Interviewer: What is the target?

Designer: The IIA component of a fructose-subfamily phosphotransferase system from Bacillales, or possibly one domain of it. Our binder is a nanobody.

Interviewer: These are the starting sequences, each numbered sequentially rather than by an antibody scheme.

Target: MRITDLLTEDTIILDLKAQTKKEVIEELANVLEKTGKLHDRETFIEAIFAREAQSTTGIGEGIAIPHAKTKAVRTPAVVFGRSKDGIDYDALDGKQSHLFFMIAAPEGANNTHLEALSRLSTLLMDSSFRSKIENALTKQQVIQAIQEGSVKKSMKSHHGLPFEGK

Binder: QVQLQESGGGLVQAGGSLRLSCAASGTLDNVNFAGWYRQAPGKEREFVAAIIGRTTLKYADSVKGRFTISRDNAKNTVYLQMNSLKPEDTAVYYCAVLLLDRGLEQLQTYWGQGTQVTVSS

Where is the site?

Designer: It spans the target's Arg51 to Lys69, the Leu92 loop, and helical residues from His113 to Arg130. All structures and binding effects here are computed, with no experimental test.

Interviewer: The first step combines the binder's Ile52→Leu, Gly53→Tyr and Leu98→Tyr. What do the original residues touch?

Designer: On the target, Ile52 contacts Gly60, Glu61 and Asp93, Gly53 grazes Met125, and Leu98 meets Ile59 and Leu92. The combination is predicted to be very harmful. Tyr53 reaches Met125 and Tyr98 keeps its partners, but the pose shifts and Leu52 makes little contact. No single substitution can be blamed.

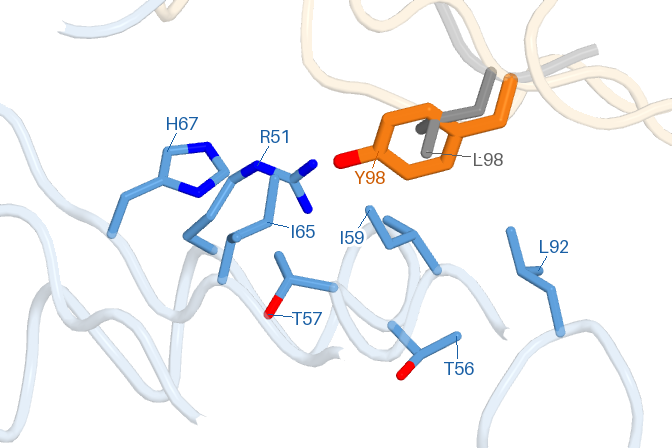
Leu98→Tyr near the target's Ile59 and Leu92, with the old side chain gray, the new orange and target residues blue. In every panel, a dashed line is a polar contact in that particular model; the text goes by what most predictions agree on, which may be fewer bonds.

Interviewer: What about Gln108→Ser in CDR3?

Designer: Gln108 only brushes the target's Arg51 and Gln54. Serine is predicted to be severely harmful, leaving no reliable pose. Such faint contacts don't explain that.

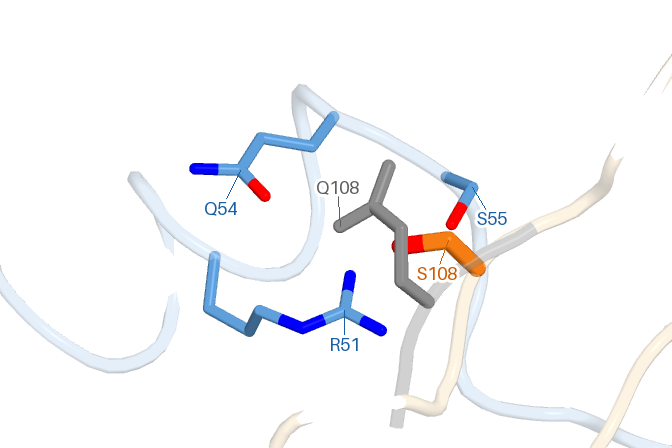
Gln108→Ser beside the target's Arg51, Gln54 and Ser55.

Interviewer: And Glu105→Thr?

Designer: Glu105 forms a salt bridge with the target's Lys69, hydrogen-bonds through backbone to His113 and touches Leu114. The prediction is strongly harmful. Threonine retains only packing on Lys69, perhaps being too small to span this patch.

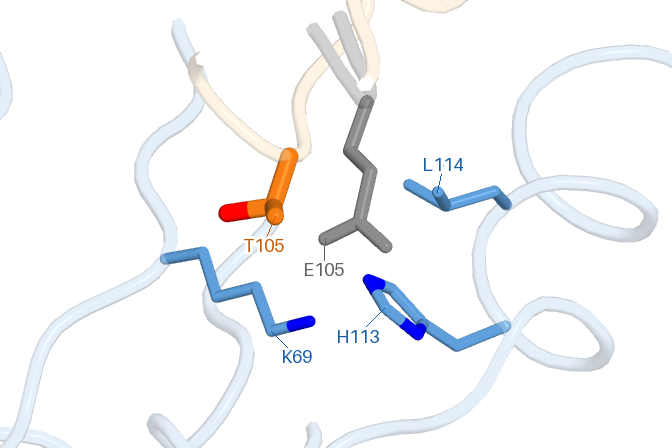
Glu105→Thr with the target's Lys69, His113 and Leu114.

Interviewer: How does Gly53→Leu fare in CDR2?

Designer: Glycine hardly reaches the target's Met125. Leucine is predicted to be helpful, and this design replaces the start as the running best. Leu53 contacts the target's Ile59, Glu61, Leu124 and Arg130, while the binder's Arg54 gains Met125. It probably fills a partly hydrophobic space that glycine leaves empty.

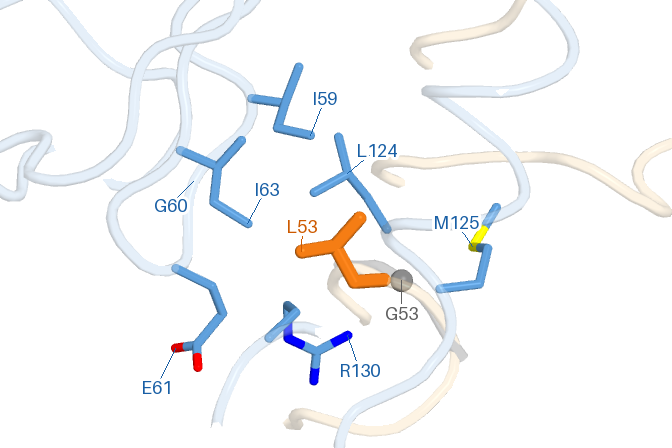
Gly53→Leu among the target's Ile59, Glu61, Leu124 and Arg130.

Interviewer: From there, Leu53→Ser with Lys58→Arg?

Designer: Leu53 has those four contacts, and Lys58 forms salt bridges with the target's Glu61 and Asp93. Together they are predicted to be very harmful. Ser53 touches only Met125, Arg58 sits by the target's like-charged Lys95, and the binder's Thr56 loses its hydrogen bond to Glu61. Lost packing or repulsion could be responsible.

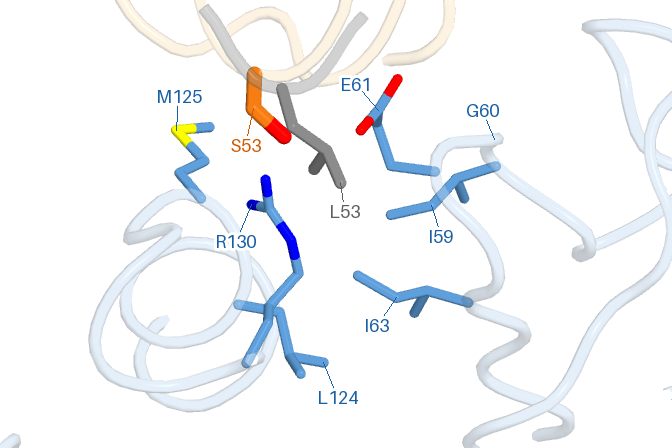
Leu53→Ser near the target's Ile59, Leu124 and Met125.

Interviewer: Next comes Leu107→His with Thr109→Ser.

Designer: Leu107 rests on the target's Ile65, His67 and Leu117, with backbone hydrogen bonds to Arg51 and His67. Thr109 skims the target's Ser55, Thr56 and Leu92. This pair is predicted to be highly harmful, and no dependable pose emerges. Polar histidine may suit that greasy spot poorly, though its effect isn't isolated.

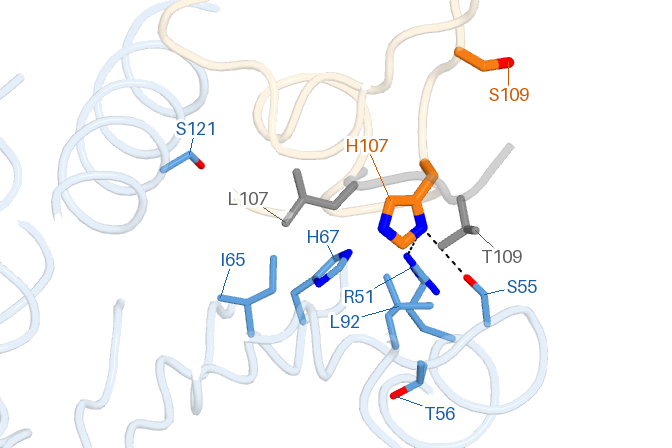
Leu107→His and Thr109→Ser by the target's Ser55, Ile65 and His67.

Interviewer: What of Arg54→Glu, Thr55→Trp and Arg102→Phe?

Designer: On the target, Arg54 touches Met125 and lies near the like-charged Lys153, Thr55 hydrogen-bonds to Arg130, and Arg102 meets Leu114. The trio is predicted to be severely harmful. With the pose uncertain, I can't separate the charge changes from the added bulk.

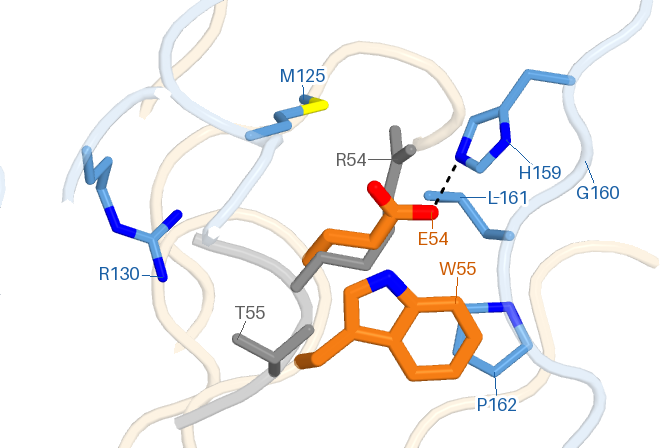
Arg54→Glu and Thr55→Trp near the target's Met125 and Arg130.

Interviewer: And Phe33→Ile in CDR1?

Designer: Phe33 leans on the target's Leu92. Isoleucine there is predicted to be very harmful. It keeps Leu92 and adds Ile59, but the binder's Leu53 loses Ile59, and its Asn32 loses a hydrogen bond to the target's Ser121 backbone. Branching close to the backbone may unsettle these neighbors.

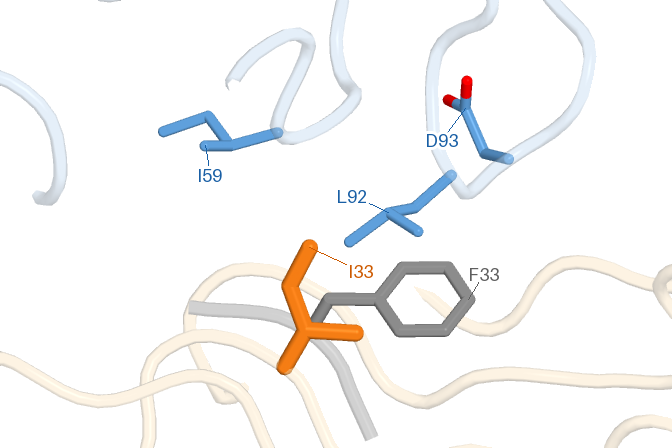
Phe33→Ile beside the target's Ile59 and Leu92.

Interviewer: Lys58→Arg returns, now with Leu98→Met.

Designer: Lys58 bridges to the target's Glu61 and Asp93, while Leu98 contacts Ile59 and Leu92. The pair is predicted to be helpful and joins the running best. Arg58 keeps the Glu61 bridge, and flexible Met98 may fit the same hydrophobic partners better, though neither earns sole credit. Arginine's tolerance here points to Ser53 as the earlier problem.

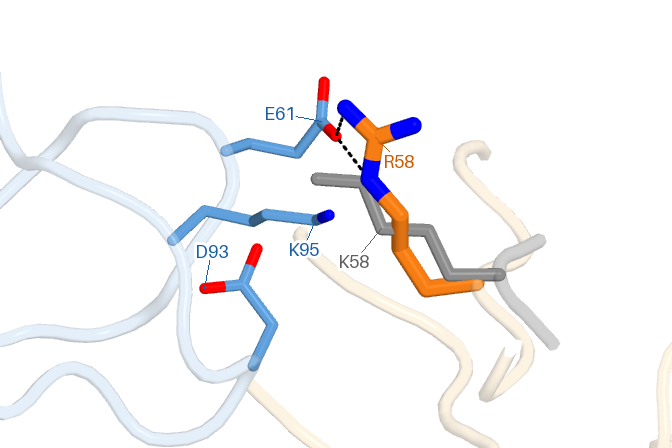
Lys58→Arg with the target's Glu61, Asp93 and Lys95.

Interviewer: How about Phe33→Trp with Gln106→Arg?

Designer: Phe33 contacts the target's Leu92, and Gln106 lies against Arg51 while hydrogen-bonding to Gln54. The predicted effect is strongly harmful. Those contacts survive, but Arg106 brings positive charge beside Arg51, and the binder's Asn32 and Phe47 lose contacts. Repulsion and tryptophan's bulk are both suspects.

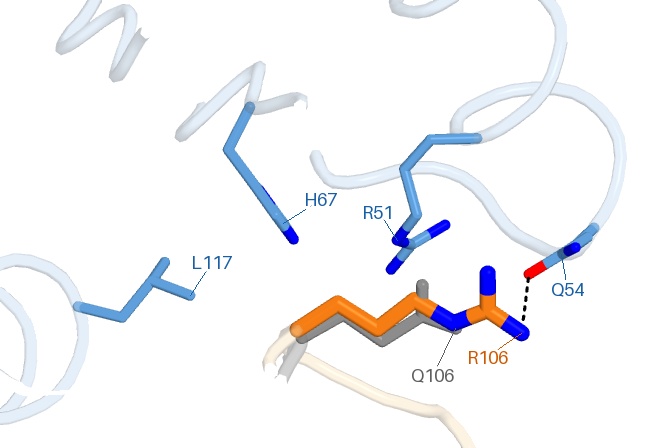
Gln106→Arg near the target's Arg51 and Gln54.

Interviewer: Then Leu53→Met, Met98→Ile and Gln106→Trp?

Designer: On the target, Leu53 now touches Ile59, Leu124, Met125 and Arg130, Met98 meets Ile59 and Leu92, and Gln106 holds Arg51 and Gln54. This step is predicted to be very harmful. The pose moves, Met53 loses Leu124 and Arg130, and Ile98 loses Ile59. Trp106 settles around Ile65, His67 and Leu117, apparently without compensating.

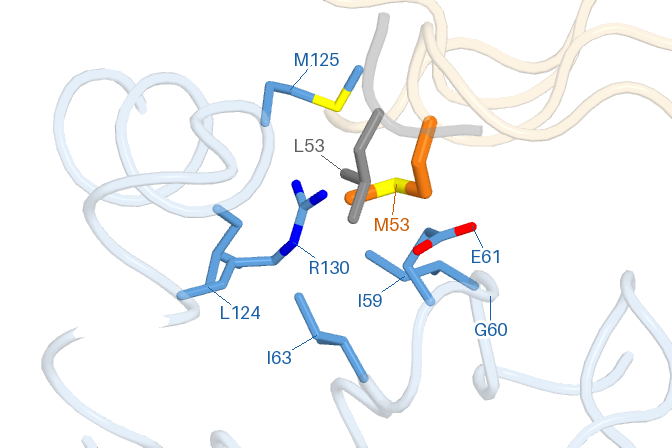
Leu53→Met among the target's Ile59, Glu61, Leu124 and Met125.

Interviewer: What happens with Phe33→Leu, Glu105→Met and Gln106→Asn?

Designer: Phe33 sits on the target's Leu92, Glu105 engages Lys69 and His113, and Gln106 engages Arg51 and Gln54. The set is predicted to be highly harmful. Leu33 keeps Leu92, but in a shifted pose Met105 trades polar bonds for packing and Asn106 finds no stable partner. Losing both polar attachments may dislodge CDR3.

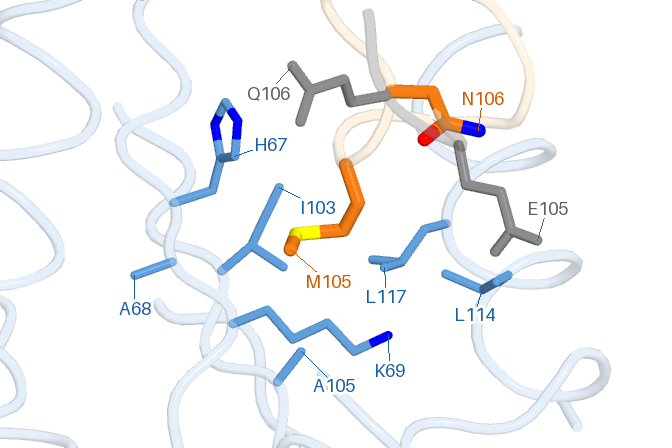
Glu105→Met and Gln106→Asn by the target's His67 and Lys69, with the old binder laid onto the new pose.

Interviewer: And Asn32→His with Ile52→Asn?

Designer: Asn32 touches the target's Ile59 and Met125 and hydrogen-bonds to the Ser121 backbone. Ile52 covers the target's Ile59 through Glu61, plus Asp93. The prediction is severely harmful. His32 bonds to Ser121, but Asn52 barely makes contact and the binder's Leu53 loses most of its partners. Weaker hydrophobic packing is a plausible cause.

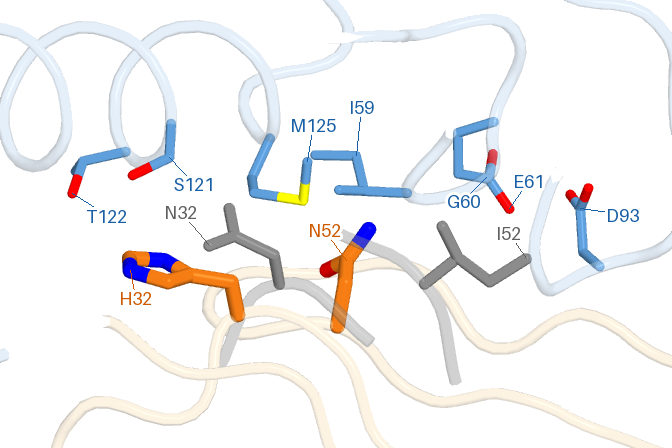
Asn32→His and Ile52→Asn near the target's Ile59, Glu61 and Ser121.

Interviewer: What about Arg54→Asn, Thr56→Ala and Glu105→Ile?

Designer: On the target, Arg54 touches Met125, Thr56 hydrogen-bonds to Glu61, and Glu105 holds Lys69 and His113. These are predicted to be harmless, leaving the running best unchanged. Asn54 and Ala56 still touch their partners, and Ile105 lies against Lys69, Asn110, His113 and Leu114. That broader packing, which threonine lacks, may offset the missing salt bridge.

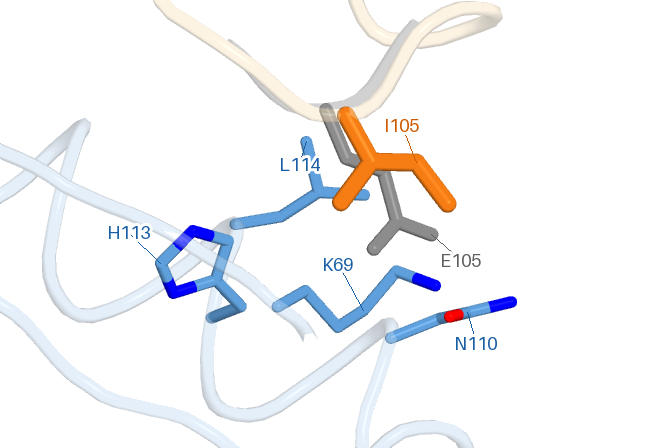
Glu105→Ile with the target's Lys69, Asn110, His113 and Leu114.

Interviewer: Next are Val31→Ala, Asn32→Leu and Thr56→Ile.

Designer: Val31 grazes the target's Met125, Asn32 contacts Ile59, Ser121 and Met125, and Thr56 bonds to Glu61. The combination is predicted to be helpful, so all three enter the running best. Ala31 stays peripheral, while Leu32 and Ile56 pack against the same partners without hydrogen bonds. Leucine plausibly suits hydrophobic Ile59 and Met125, but the credit is shared.

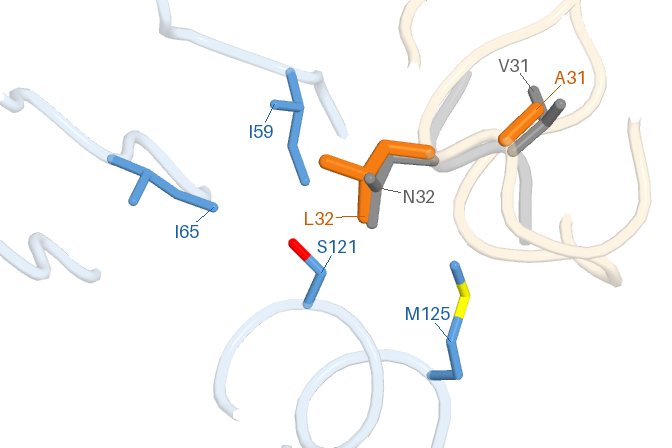
Asn32→Leu and Val31→Ala near the target's Ile59, Ser121 and Met125.

Interviewer: And Gln108→Lys?

Designer: Gln108 lightly touches the target's Arg51 and Gln54. Lysine is predicted to be harmless, and isn't kept. It brushes Arg51, and the binder's Gln106 loses its Gln54 bond while small contacts appear elsewhere. Given serine's result, length may matter here.

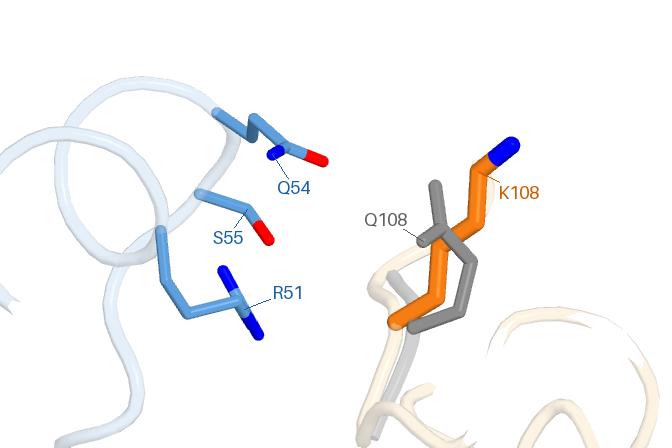
Gln108→Lys beside the target's Arg51 and Gln54.

Interviewer: How do Asn30→Asp, Phe33→Leu and Leu107→Phe fare?

Designer: On the target, Asn30 skims Met125, Phe33 meets Leu92, and Leu107 rests on Ile65, His67 and Leu117. This step is predicted to be harmless, so the running best stands. Asp30 and Leu33 keep those contacts, and Phe107 preserves the backbone bonds and adds Ser121, though the binder's Leu32 loses Met125. Positions 33 and 107 seem to accept either hydrophobic residue.

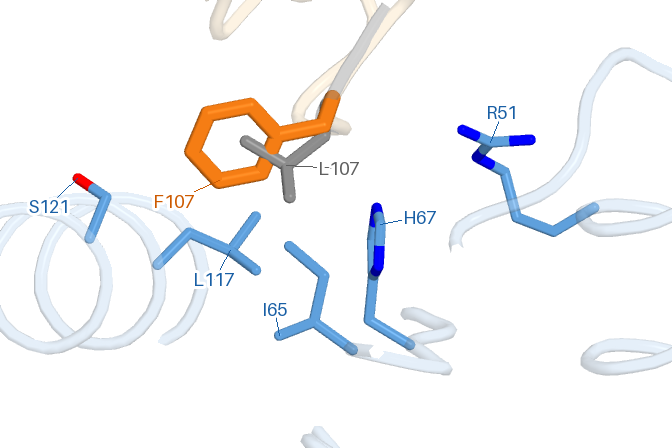
Leu107→Phe among the target's Ile65, His67, Leu117 and Ser121.

Interviewer: Which design is best overall?

Designer: The one carrying Val31→Ala, Asn32→Leu, Gly53→Leu, Thr56→Ile, Lys58→Arg and Leu98→Met. It is predicted to be far better than the start, with a confidently modeled interface.

Final binder: QVQLQESGGGLVQAGGSLRLSCAASGTLDNALFAGWYRQAPGKEREFVAAIILRTILRYADSVKGRFTISRDNAKNTVYLQMNSLKPEDTAVYYCAVMLLDRGLEQLQTYWGQGTQVTVSS

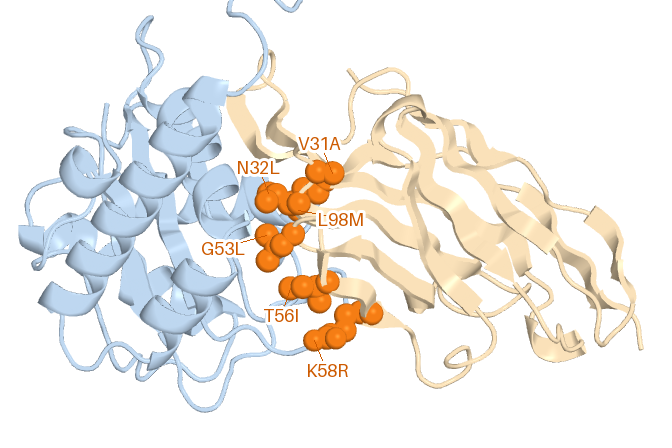
The final complex, with the target pale blue, the binder pale orange and the changed side chains as orange spheres.

Interviewer: So what does this target want from a binder?

Designer: The predictions favor hydrophobic coverage of the target's Ile59, Leu92, Leu124 and Met125 by the binder's Leu32, Phe33, Leu53 and Met98, with Leu53 the best-isolated gain. Ile52, Ile56 and a positive residue at 58 surround the target's Glu61. In CDR3, they favor keeping Leu100 against the target's Leu114 and Leu117, leucine or phenylalanine at 107, glutamine at 106, and glutamate or possibly isoleucine at 105.

They disfavor Ile33, Thr105 and Ser108 in the binder. On weaker evidence from combined substitutions, they also argue against polar residues at 52, 53 or 107, and against arginine at 106, beside the target's Arg51.